Editing an antibody Fv against NAD kinase

The target was NAD kinase (nadK) from Syntrophomonas wolfei subsp. wolfei.

Target sequence: MKIILVNNRFKENTEKKAQEIAGQLSALNVEVIIDNGLDEPYAGTVDFIMVLGGDGTMLRAARRYGQRAIPVLGVNMGTVGFLSNIEINELAEYLPLILREEYSLEARMMLEVAVFQQQSLLTRVFCLNELLLRSNSPRMLSFALEISGQKLEPYRGDGLIVSTTTGSTAYSLSAGGPIADPQLDAFIVTPVASHIINKRPLVVSPEREISLHLLEEREAIIGIDGQIKMDFGAENRVLIKRAPHPLLMVNLKAKPFFTSIDRSLQRQ

Starting heavy chain (HC) and light chain (LC), each numbered sequentially: VH: EVQLVQSGAEVKKPGASVKVSCKASGYTFTDYAIHWVRQAPGQGLEWIGGISTYTGDTTYRRKFQGRVTMTADTSTSTVYMELSSLRSEDTAVYYCARDESYYDYLSGTFDYWGQGTLVTVSS VL: DVQVTQSPSSLSASVGDRVTITCRSSQSLVYSEGNTYLSWYLHKPGKAPQLLIYDVSNRFSGVPDRFSGSGSGTDFTLTISSLQPEDFATYYCLQATHFPLTFGQGTKVEIK

The predicted pose of the binder on its target:
């Protein structure tokens, strides 16, 4: 059995804990790869992914490994979030179940994001929470949104968020979008500081294709999960689709989404 | 308009503590981490640590571990840095700075800064 | 800790001059998905630092076109194509790929 441990480069205690866990797993004849983000993603066959950290560490794991249909377990290291399933002090209790593959999986929709320069594909990335288009200057953007070839009236403002339902509690929420049940598949399209009064958030079928491009030359940024940034100009467009595979989140311990909403949004 | 407004200058004796505040406005407070950076007289900039305003999670430079505590109050959009067991070498201007990454993922892009708070430690 | 060394430590220049400041890291600053967390700041006495360049080469909002950043891996450069009176200041690079975050020692740009 081969496991990837994903940890956070800025937390010395997560690195130390990852080494301790790797030692425990090695004593059980489990091969362990540690991924702190400094090396390329492990390309070989892997049976399980364990994320040691909060939602941000899970986002990196999802982008690196989410299209590979590998079970991913979030292990909370003391930060409160939406994507962890067990606490670090419970790991020893649940480890036998992990090794016997006695757990359920919850599928979470991901975005496939393709950025073009004119007609050429520049890059393709995957995303668990959201794509953000935003201004990179004091000036607002003028941009076009197309949904499955249907061109909406132009947008003017600071930008736009295209979110999964998992991302509905992140940037999209701060920009005025709805909280969505993460078991639903949908796009949530949320304007950021729109100067057009009646541009409301949209909930869109996951079968649609969403396209964005600027209508004037402006300095803009595409942000992916709040962690990757790319320059975006008048020569670019982005195409957003549902990713071919969902993230497969491991469920060992019931974690009620709805009873935790107020607490997770106010203080964590 | 993004603003970070810090509390006023402090004079402290060795062994005391200081608590500096940084009040944020003009943006959604929980969307951005806050870091603290200091500059001692005649020296360069030194990173102290950062706090996620989303989760409350903190990361401190090793030399400050055990002496520094950072907290965030979302109801007032204010971050606090408390430095204890002050020494004369802690005399510096202390800045808060906003980082665009608010998950537990730091980008280290300090786009907006507070005006600075002079802390003087003398006997 | 990752060492970040700026060169020169100081320089004298006239308005209109082209100024080049280098920043060298003891380790590669490339992170996940090719991200390189190297930024440049301008700092004047009695003022807060100001962000100029992030992610090696991206100008921050409102920063004039005369400022540009370049480099890769361990070697990075800030260039001011035509120095202006407001550009006399101390410049810092910051690496944020590795824990802890570390600034260069600074480069003071003085009027000739």
């Amino acid at each position: 059995m081969k496991i990837i441990l994903v940890n956070n480069r800025f937390k010395e205690n997560t690195e130390k804990k990852a080494q301790e866990i790797a030692g425990q797993l090695s004593a059980l004849n489990v091969e362990v790869i540690i991924d702190n983000g400094l090396d390329e993603p492990y390309a070989g066959t892997v049976d399980f992914i364990m994320v040691l950290g909060g939602d941000g560490t899970m986002l990196r794991a999802a982008r690196r490994y989410g299209q590979r249909a590998i079970p991913v377990l979030g292990v909370n290291m003391g930060t409160v979030g939406f994507l962890s399933n067990i606490e670090i002090n419970e790991l020893a209790e649940y480890l036998p179940l992990i090794l016997r593959e006695e757990y359920s999986l919850e599928a979470r929709m991901m975005l496939e994001v393709a950025v073009f320069q004119q007609q050429s594909l520049l890059t393709r990335v995957f995303c668990l929470n959201e794509l953000l288009l935003r201004s990179n200057s004091p000036r607002m953007l003028s941009f076009a949104l197309e949904i499955s070839g249907q061109k909406l009236e132009p947008y003017r403002g600071d930008g736009l968020i295209v979110s999964t339902t998992t991302g509905s509690t992140a940037y999209s929420l701060s920009a005025g979008g709805p909280i969505a049940d993460p078991q639903l598949d949908a796009f949530i399209v949320t304007p950021v500081a729109s100067h057009i009064i009646n541009k409301r958030p949209l909930v869109v079928s996951p079968e649609r294709e969403i396209s964005l491009h600027l209508l004037e030359e402006r300095e803009a940024i595409i942000g992916i999960d709040g962690q990757i940034k790319m320059d975006f100009g008048a020569e670019n467009r982005v195409l957003i689709k549902r990713a071919p595979h969902p993230l497969l989140m491991v469920n060992l311990k019931a974690k009620p989404f709805f009873t935790s909403i107020d607490r997770s949004l106010q203080r964590q | 308009e993004v603003q970070l407004v810090q509390s006023g200058a402090e004079v402290k004796k060795p062994g005391a503590s200081v608590k500096v505040s940084c009040k944020a406005s003009g943006y959604t407070f929980t969307d951005y981490a806050i870091h603290w950076v200091r500059q001692a007289p005649g020296q360069g900039l030194e990173w102290i640590g950062g706090i996620s305003t989303y989760t409350g999670d903190t990361t401190y430079r090793r030399k400050f571990q055990g002496r520094v505590t950072m907290t965030a109050d979302t109801s007032t959009s204010t971050v606090y840095m408390e430095l204890s067991s002050l020494r004369s070498e802690d005399t510096a201007v202390y800045y808060c700075a906003r980082d665009e990454s608010y998950y537990d993922y730091l980008s280290g892009t300090f786009d907006y800064w507070g005006q600075g708070t002079l802390v003087t430690v003398s006997s | 800790d990752v060492q970040v060394t700026q060169s020169p430590s100081s320089l004298s220049a006239s308005v209109g001059d082209r100024v080049t400041i280098t920043c060298r890291s003891s380790q590669s600053l490339v992170y996940s998905e090719g991200n390189t967390y190297l930024s440049w700041y301008l700092h004047k006495p009695g003022k807060a630092p100001q962000l100029l360049i992030y992610d090696v080469s991206n100008r921050f909002s409102g920063v004039p076109d005369r400022f540009s950043g370049s480099g890769s891996g361990t070697d990075f450069t800030l260039t001011i194509s035509s120095l202006q009176p407001e550009d006399f200041a101390t410049y810092y690079c910051l690496q944020a790929t590795h824990f802890p975050l570390t600034f260069g020692q600074g480069t003071k740009v003085e009027i000739k």

Nothing was measured in a lab: every structure and outcome here was computed.

1. The first round combined HC T30->D + HC Y103->F + LC N58->R. HC T30 had no consistent partner, LC N58 grazed target D231, and HC Y103 lay against target G56, L59, A170 and D225 while hydrogen bonding to N129 and E130. The variant was predicted to bind far better and became the working design. HC D30 reached target R267, and LC R58 gained a salt bridge to target D231 and a bond to the K229 backbone. HC F103 kept only target A170, but HC Y102 picked up L59 and N129. Better charge pairing may have helped, though no edit was isolated.

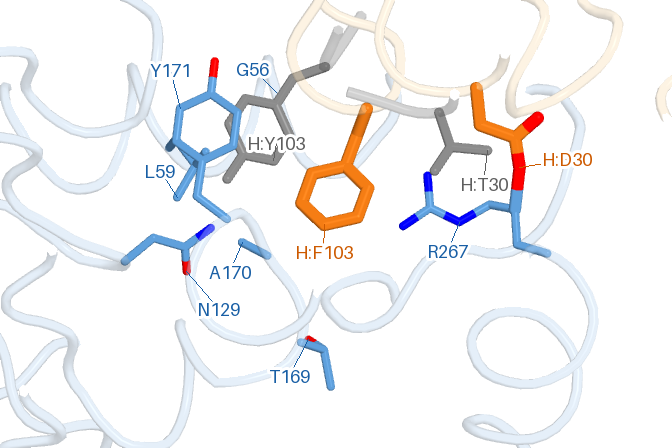
HC Y103->F and HC T30->D, old side chains gray and new ones orange, with target residues including N129, A170 and R267 in blue. Dashes in these pictures mark polar contacts in a single prediction; the text follows the consensus of the predictions, so the two can differ.

2. Next came LC Y31->Q + LC N35->V + LC F99->K. LC Y31 touched target R9, N36, G37, L38 and R60, LC N35 bonded to the target Q227 backbone, and LC F99 met target F10 and E12. This scored far below the working design and was dropped. LC Q31 and V35 made only glancing contacts, while LC K99 kept target F10. Losing the broad, hydrogen-bonded footprint of the tyrosine was one plausible cause.

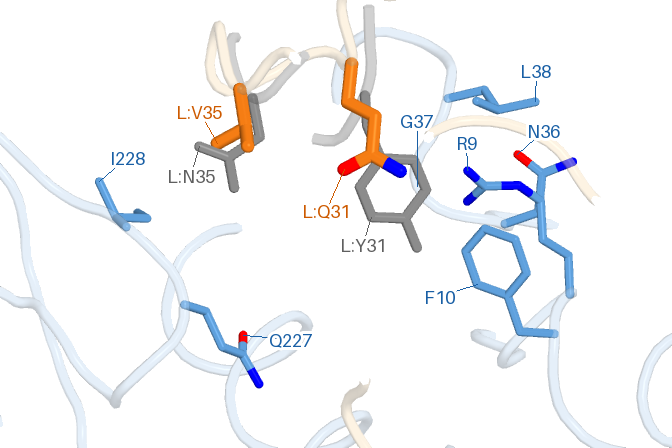
LC Y31->Q and LC N35->V with target R9, N36, L38 and Q227.

3. This round tried HC D30->W + HC Y102->W + LC S32->Y + LC R58->I. HC D30 touched target R267, and HC Y102 sat among target L59, Y171, D225 and G226, bonding to N129 and E130. LC S32 engaged target G37, R60 and R64, and LC R58 paired with target D231. Predicted binding was far worse, and the set was discarded. No reliable pose emerged, so the new contacts were unknown. Added bulk and lost polar bonds could both have contributed.

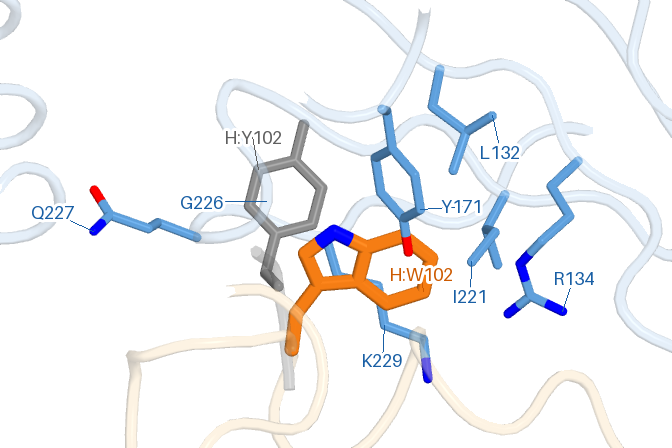
HC Y102->W, with the old binder overlaid on the new pose, near target R134, Y171 and Q227.

4. The edits were HC S52->N + HC T59->Y + HC F103->Y + LC R58->N. HC S52 had no regular partner, HC T59 bonded to the target F10 backbone, HC F103 touched target A170, and LC R58 engaged target K229, M230 and D231. Scoring slightly above the working design, this variant replaced it. HC Y59 rested against target F10 and K11, and HC Y103 added target D55. HC N52 stayed free, and LC N58 lacked the salt bridge. The new aromatic contact may have offset that loss.

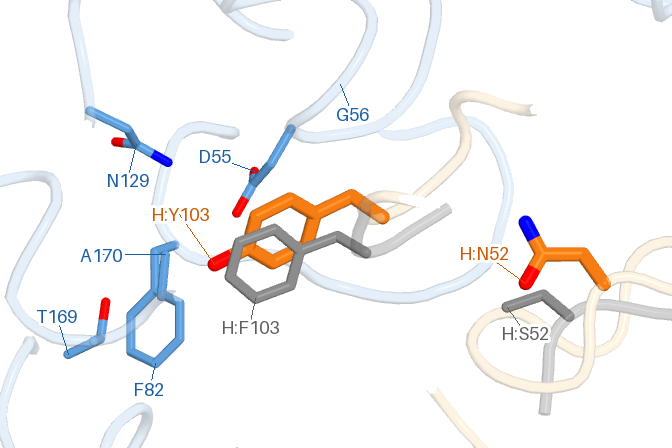
HC F103->Y and HC S52->N with target D55, N129 and A170.

5. In HC D30->T + LC N35->H, the aspartate had been just brushing target R267, and the asparagine bonded to the target Q227 backbone. The pair was predicted to weaken binding slightly and was not kept. HC T30 skimmed target R267 and Q268, and LC H35 lay loosely by target Q227, I228 and K229. The ring may have fitted less comfortably, or the lost acid may have mattered.

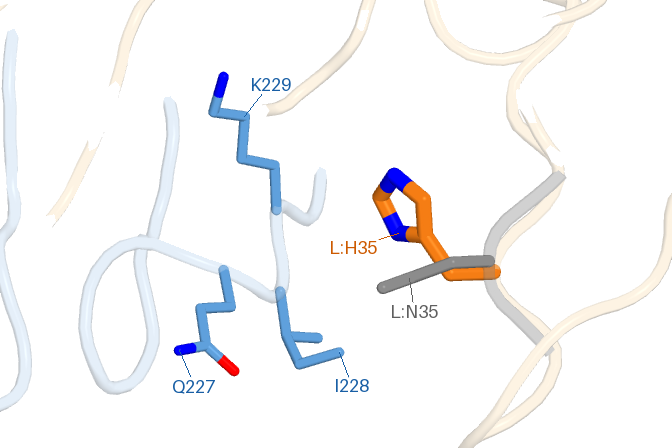
LC N35->H beside target Q227, I228 and K229.

6. HC D30->T + LC N35->K started from the same contacts with target R267 and Q227. It scored far below the working design, which stood. LC K35 kept the backbone bond, but HC D57 lost its salt bridge to target K11. Since round 5 shared the HC edit, the larger drop pointed to lysine, whose charge probably suited the surroundings of target K229 poorly.

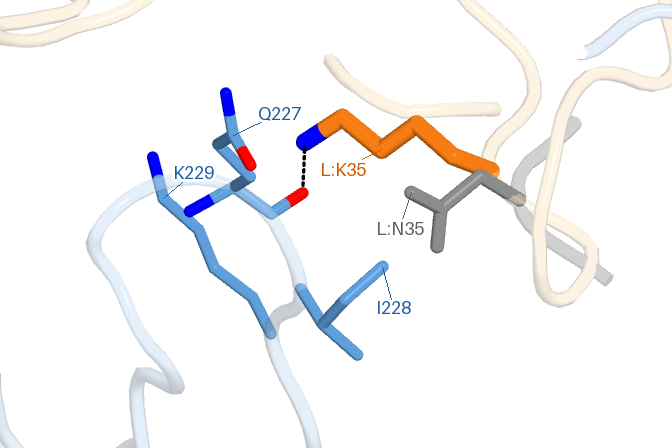
LC N35->K beside target Q227, I228 and K229.

7. Then came HC D30->T + HC L106->W. HC D30 grazed target R267, while HC L106 leaned on target F10 and bonded to R9 through its own backbone. The variant was predicted to bind worse and was set aside. HC T30 bonded to the target R267 backbone, and HC W106 kept target F10 but lost the R9 bond. The bulky indole may have displaced the loop.

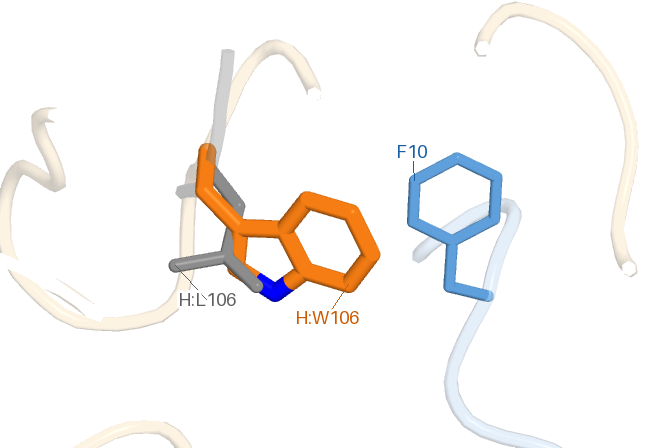
HC L106->W next to target F10.

8. This round made HC Y103->F + LC N58->R + LC F60->L. HC Y103 touched target D55 and A170, LC N58 brushed target D231, and LC F60 had no lasting contact. It scored about level with the working design and was not adopted. HC F103 kept both partners, and LC L60 stayed free. LC R58 bridged to target D231 while HC E100 and LC R59 lost their bridges to target K229 and E219, so gains and losses perhaps cancelled.

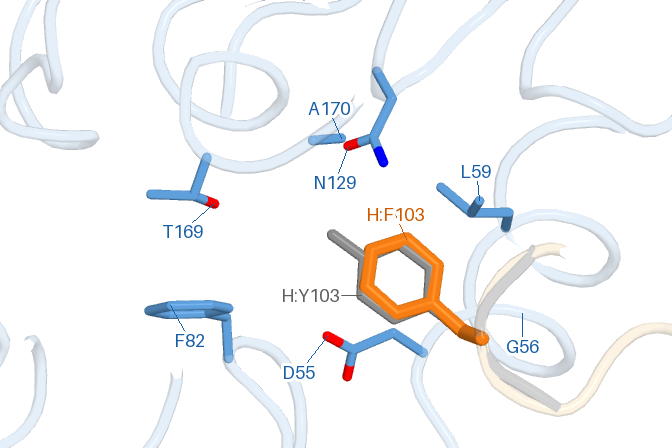
HC Y103->F with target D55, L59 and A170.

9. The lone edit LC N35->S replaced the asparagine bonded to the target Q227 backbone. It was predicted to strengthen binding slightly and was carried forward. LC S35 only skimmed target Q227 and I228, so the contacts did not explain the gain. Small size may have mattered more here than the hydrogen bond.

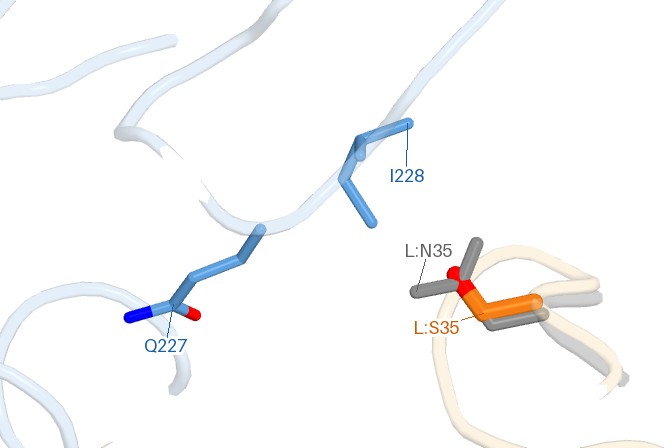
LC N35->S beside target Q227 and I228.

10. HC L106->M + LC N58->R changed a leucine engaging target R9 and F10 and an asparagine grazing target D231. Predicted binding hardly moved, and the working design stayed. HC M106 preserved both contacts, and LC R58 reached target I221 and K229 and paired with D231. An extra salt bridge was apparently not enough, perhaps because burying charges has its own cost.

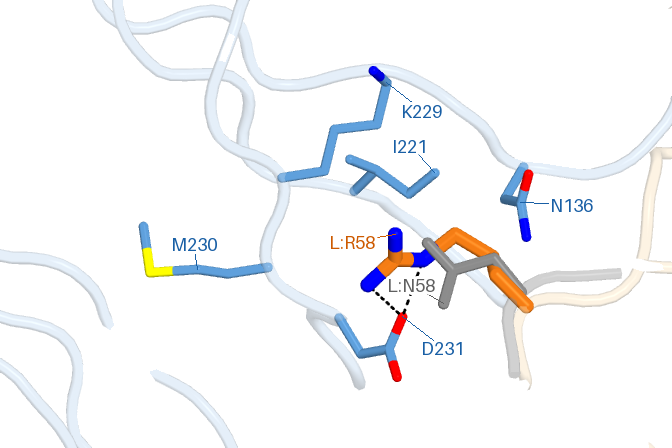
LC N58->R with target I221, K229 and D231.

11. LC F99->V altered a ring resting on target F10. The result scored about the same and was not retained. LC V99 still reached target F10, suggesting that a smaller hydrophobic group could do the job.

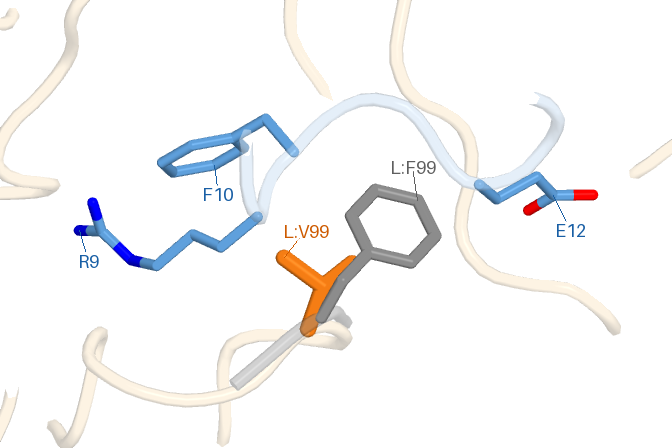
LC F99->V near target R9, F10 and E12.

12. The next set was HC Y103->F + HC L106->M + LC N58->R. Beforehand, HC Y103 touched target D55, HC L106 engaged target R9 and F10, and LC N58 brushed target D231. This was predicted to bind slightly better and became the working design. HC F103 added target A170, HC M106 held its contacts, and LC R58 met target I221 and bridged to D231. Overlapping sets had been neutral in rounds 8 and 10, so the small gain may have needed the combination.

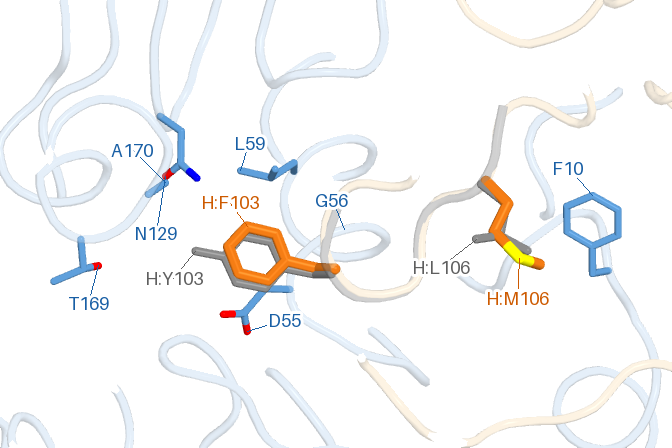
HC Y103->F and HC L106->M with target F10, D55 and A170.

13. In HC M106->L + LC F60->L + LC H98->Y, the methionine engaged target R9 and F10, the phenylalanine had no stable partner, and the histidine lay against target L38. Predicted binding was essentially unchanged, and the edits were left out. Each replacement mirrored the contacts of its predecessor, which probably explained the tolerance.

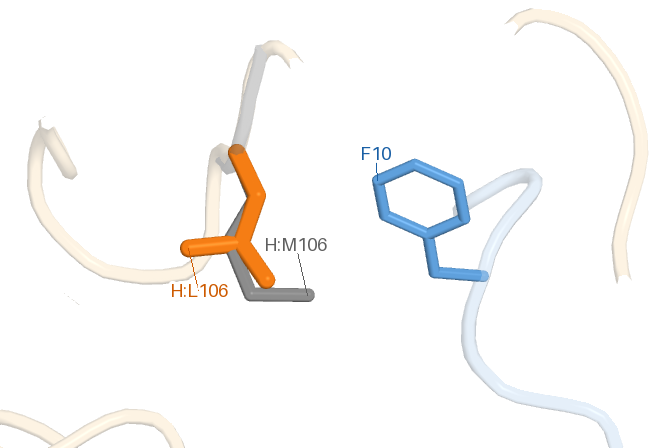
HC M106->L next to target F10.

14. This round tested HC M106->L + LC D55->L + LC F60->L. HC M106 met target R9 and F10, LC D55 lightly touched target K229, and LC F60 was free. The variant scored below the working design and was rejected. HC L106 kept its partners, LC L60 had none, and LC L55 pressed against target K229. The other two edits had appeared in the neutral round 13, so removing an acid beside that lysine was the likeliest cause.

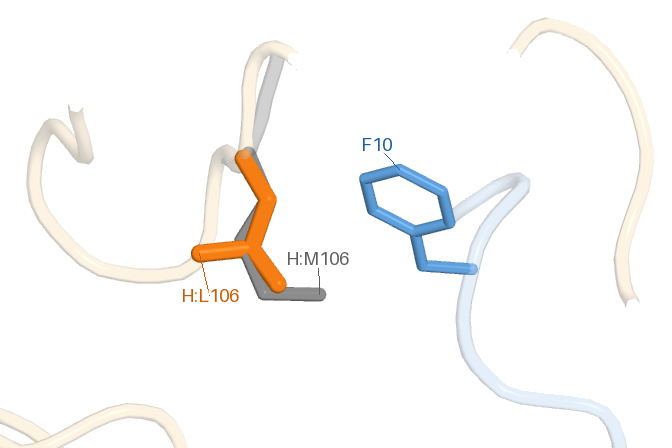
The HC M106->L edit with target F10.

15. HC M106->L + LC S35->N + LC T97->D followed. HC M106 held target R9 and F10, LC S35 skimmed target Q227 and I228, and LC T97 grazed target R9 and L38. Together they were predicted to weaken binding greatly, and none was kept. HC L106 and LC D97 made the same contacts as before, and LC N35 regained its target Q227 bond, but LC Y31 lost target N36. The two reversions had mattered little elsewhere, so LC D97 was the main suspect, possibly by disturbing the neighboring loop.

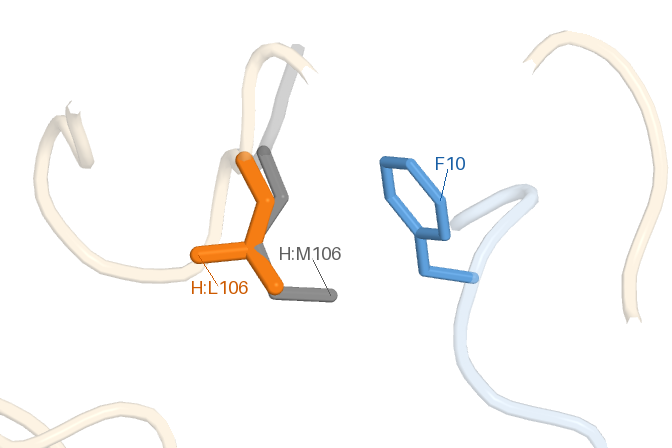
Target F10 alongside HC M106->L.

16. The edits were HC M106->L + LC F60->V + LC L101->I. HC M106 engaged target R9 and F10, LC L101 also touched target F10, and LC F60 had no regular partner. The variant scored on a par with the working design and did not replace it. Those contacts all survived, suggesting that similar aliphatic side chains were interchangeable around target F10.

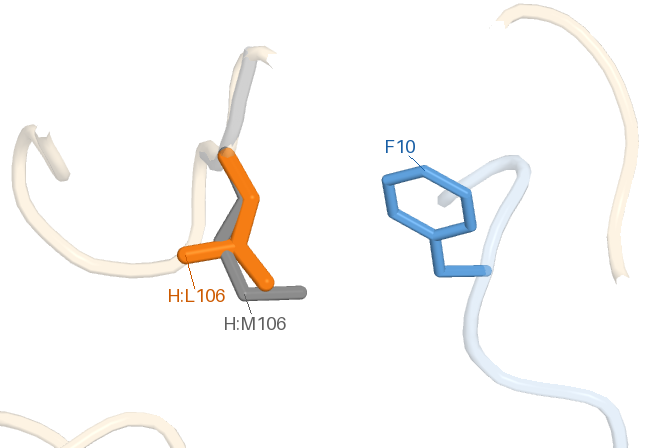
Close-up of HC M106->L and target F10.

The best design overall came from round 12 and was predicted to bind far better than the start. It carried HC T30->D + HC S52->N + HC T59->Y + HC Y103->F + HC L106->M + LC N35->S + LC N58->R.

Final sequences: VH: EVQLVQSGAEVKKPGASVKVSCKASGYTFDDYAIHWVRQAPGQGLEWIGGINTYTGDTYYRRKFQGRVTMTADTSTSTVYMELSSLRSEDTAVYYCARDESYFDYMSGTFDYWGQGTLVTVSS VL: DVQVTQSPSSLSASVGDRVTITCRSSQSLVYSEGSTYLSWYLHKPGKAPQLLIYDVSRRFSGVPDRFSGSGSGTDFTLTISSLQPEDFATYYCLQATHFPLTFGQGTKVEIK

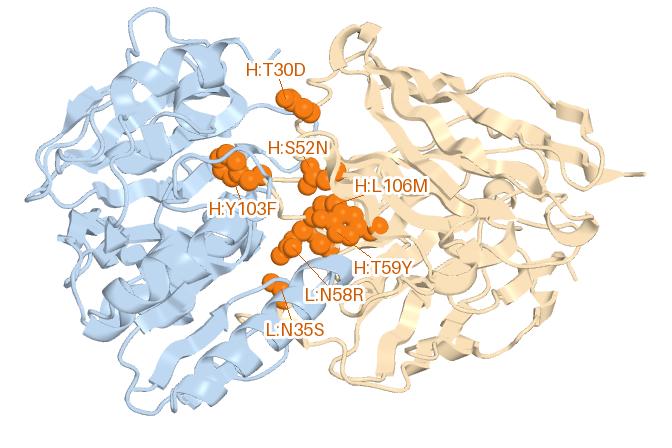
The whole final complex, target pale blue and binder pale orange, with side chains that differ from the start as orange spheres.

For this target, the predictions favored an interface built on the third HC loop and the first LC loop. HC Y102 supplied a ring and hydrogen bonds to target N129 and E130, and HC 103 accepted F or Y near target D55 and A170. HC D104, never edited, bonded to target G54, G56 and T57. LC Y31 and S32 covered the region around target G37 and R60, and LC E33 paired with target R63.

Around target F10, the predictions favored hydrophobic side chains: Y at HC 59, M or L at HC 106, F or V at LC 99, and L or I at LC 101. They preferred a small, neutral serine at LC 35. More tentatively, they favored complementary charges, with HC D30 near target R267, LC D55 near target K229 and LC R58 against target D231.

The predictions argued most directly against lysine at LC 35. Grouped edits also cautioned against tryptophan at HC 102 or 106, added bulk at LC 32, aspartate at LC 97, and giving up LC Y31 or LC D55.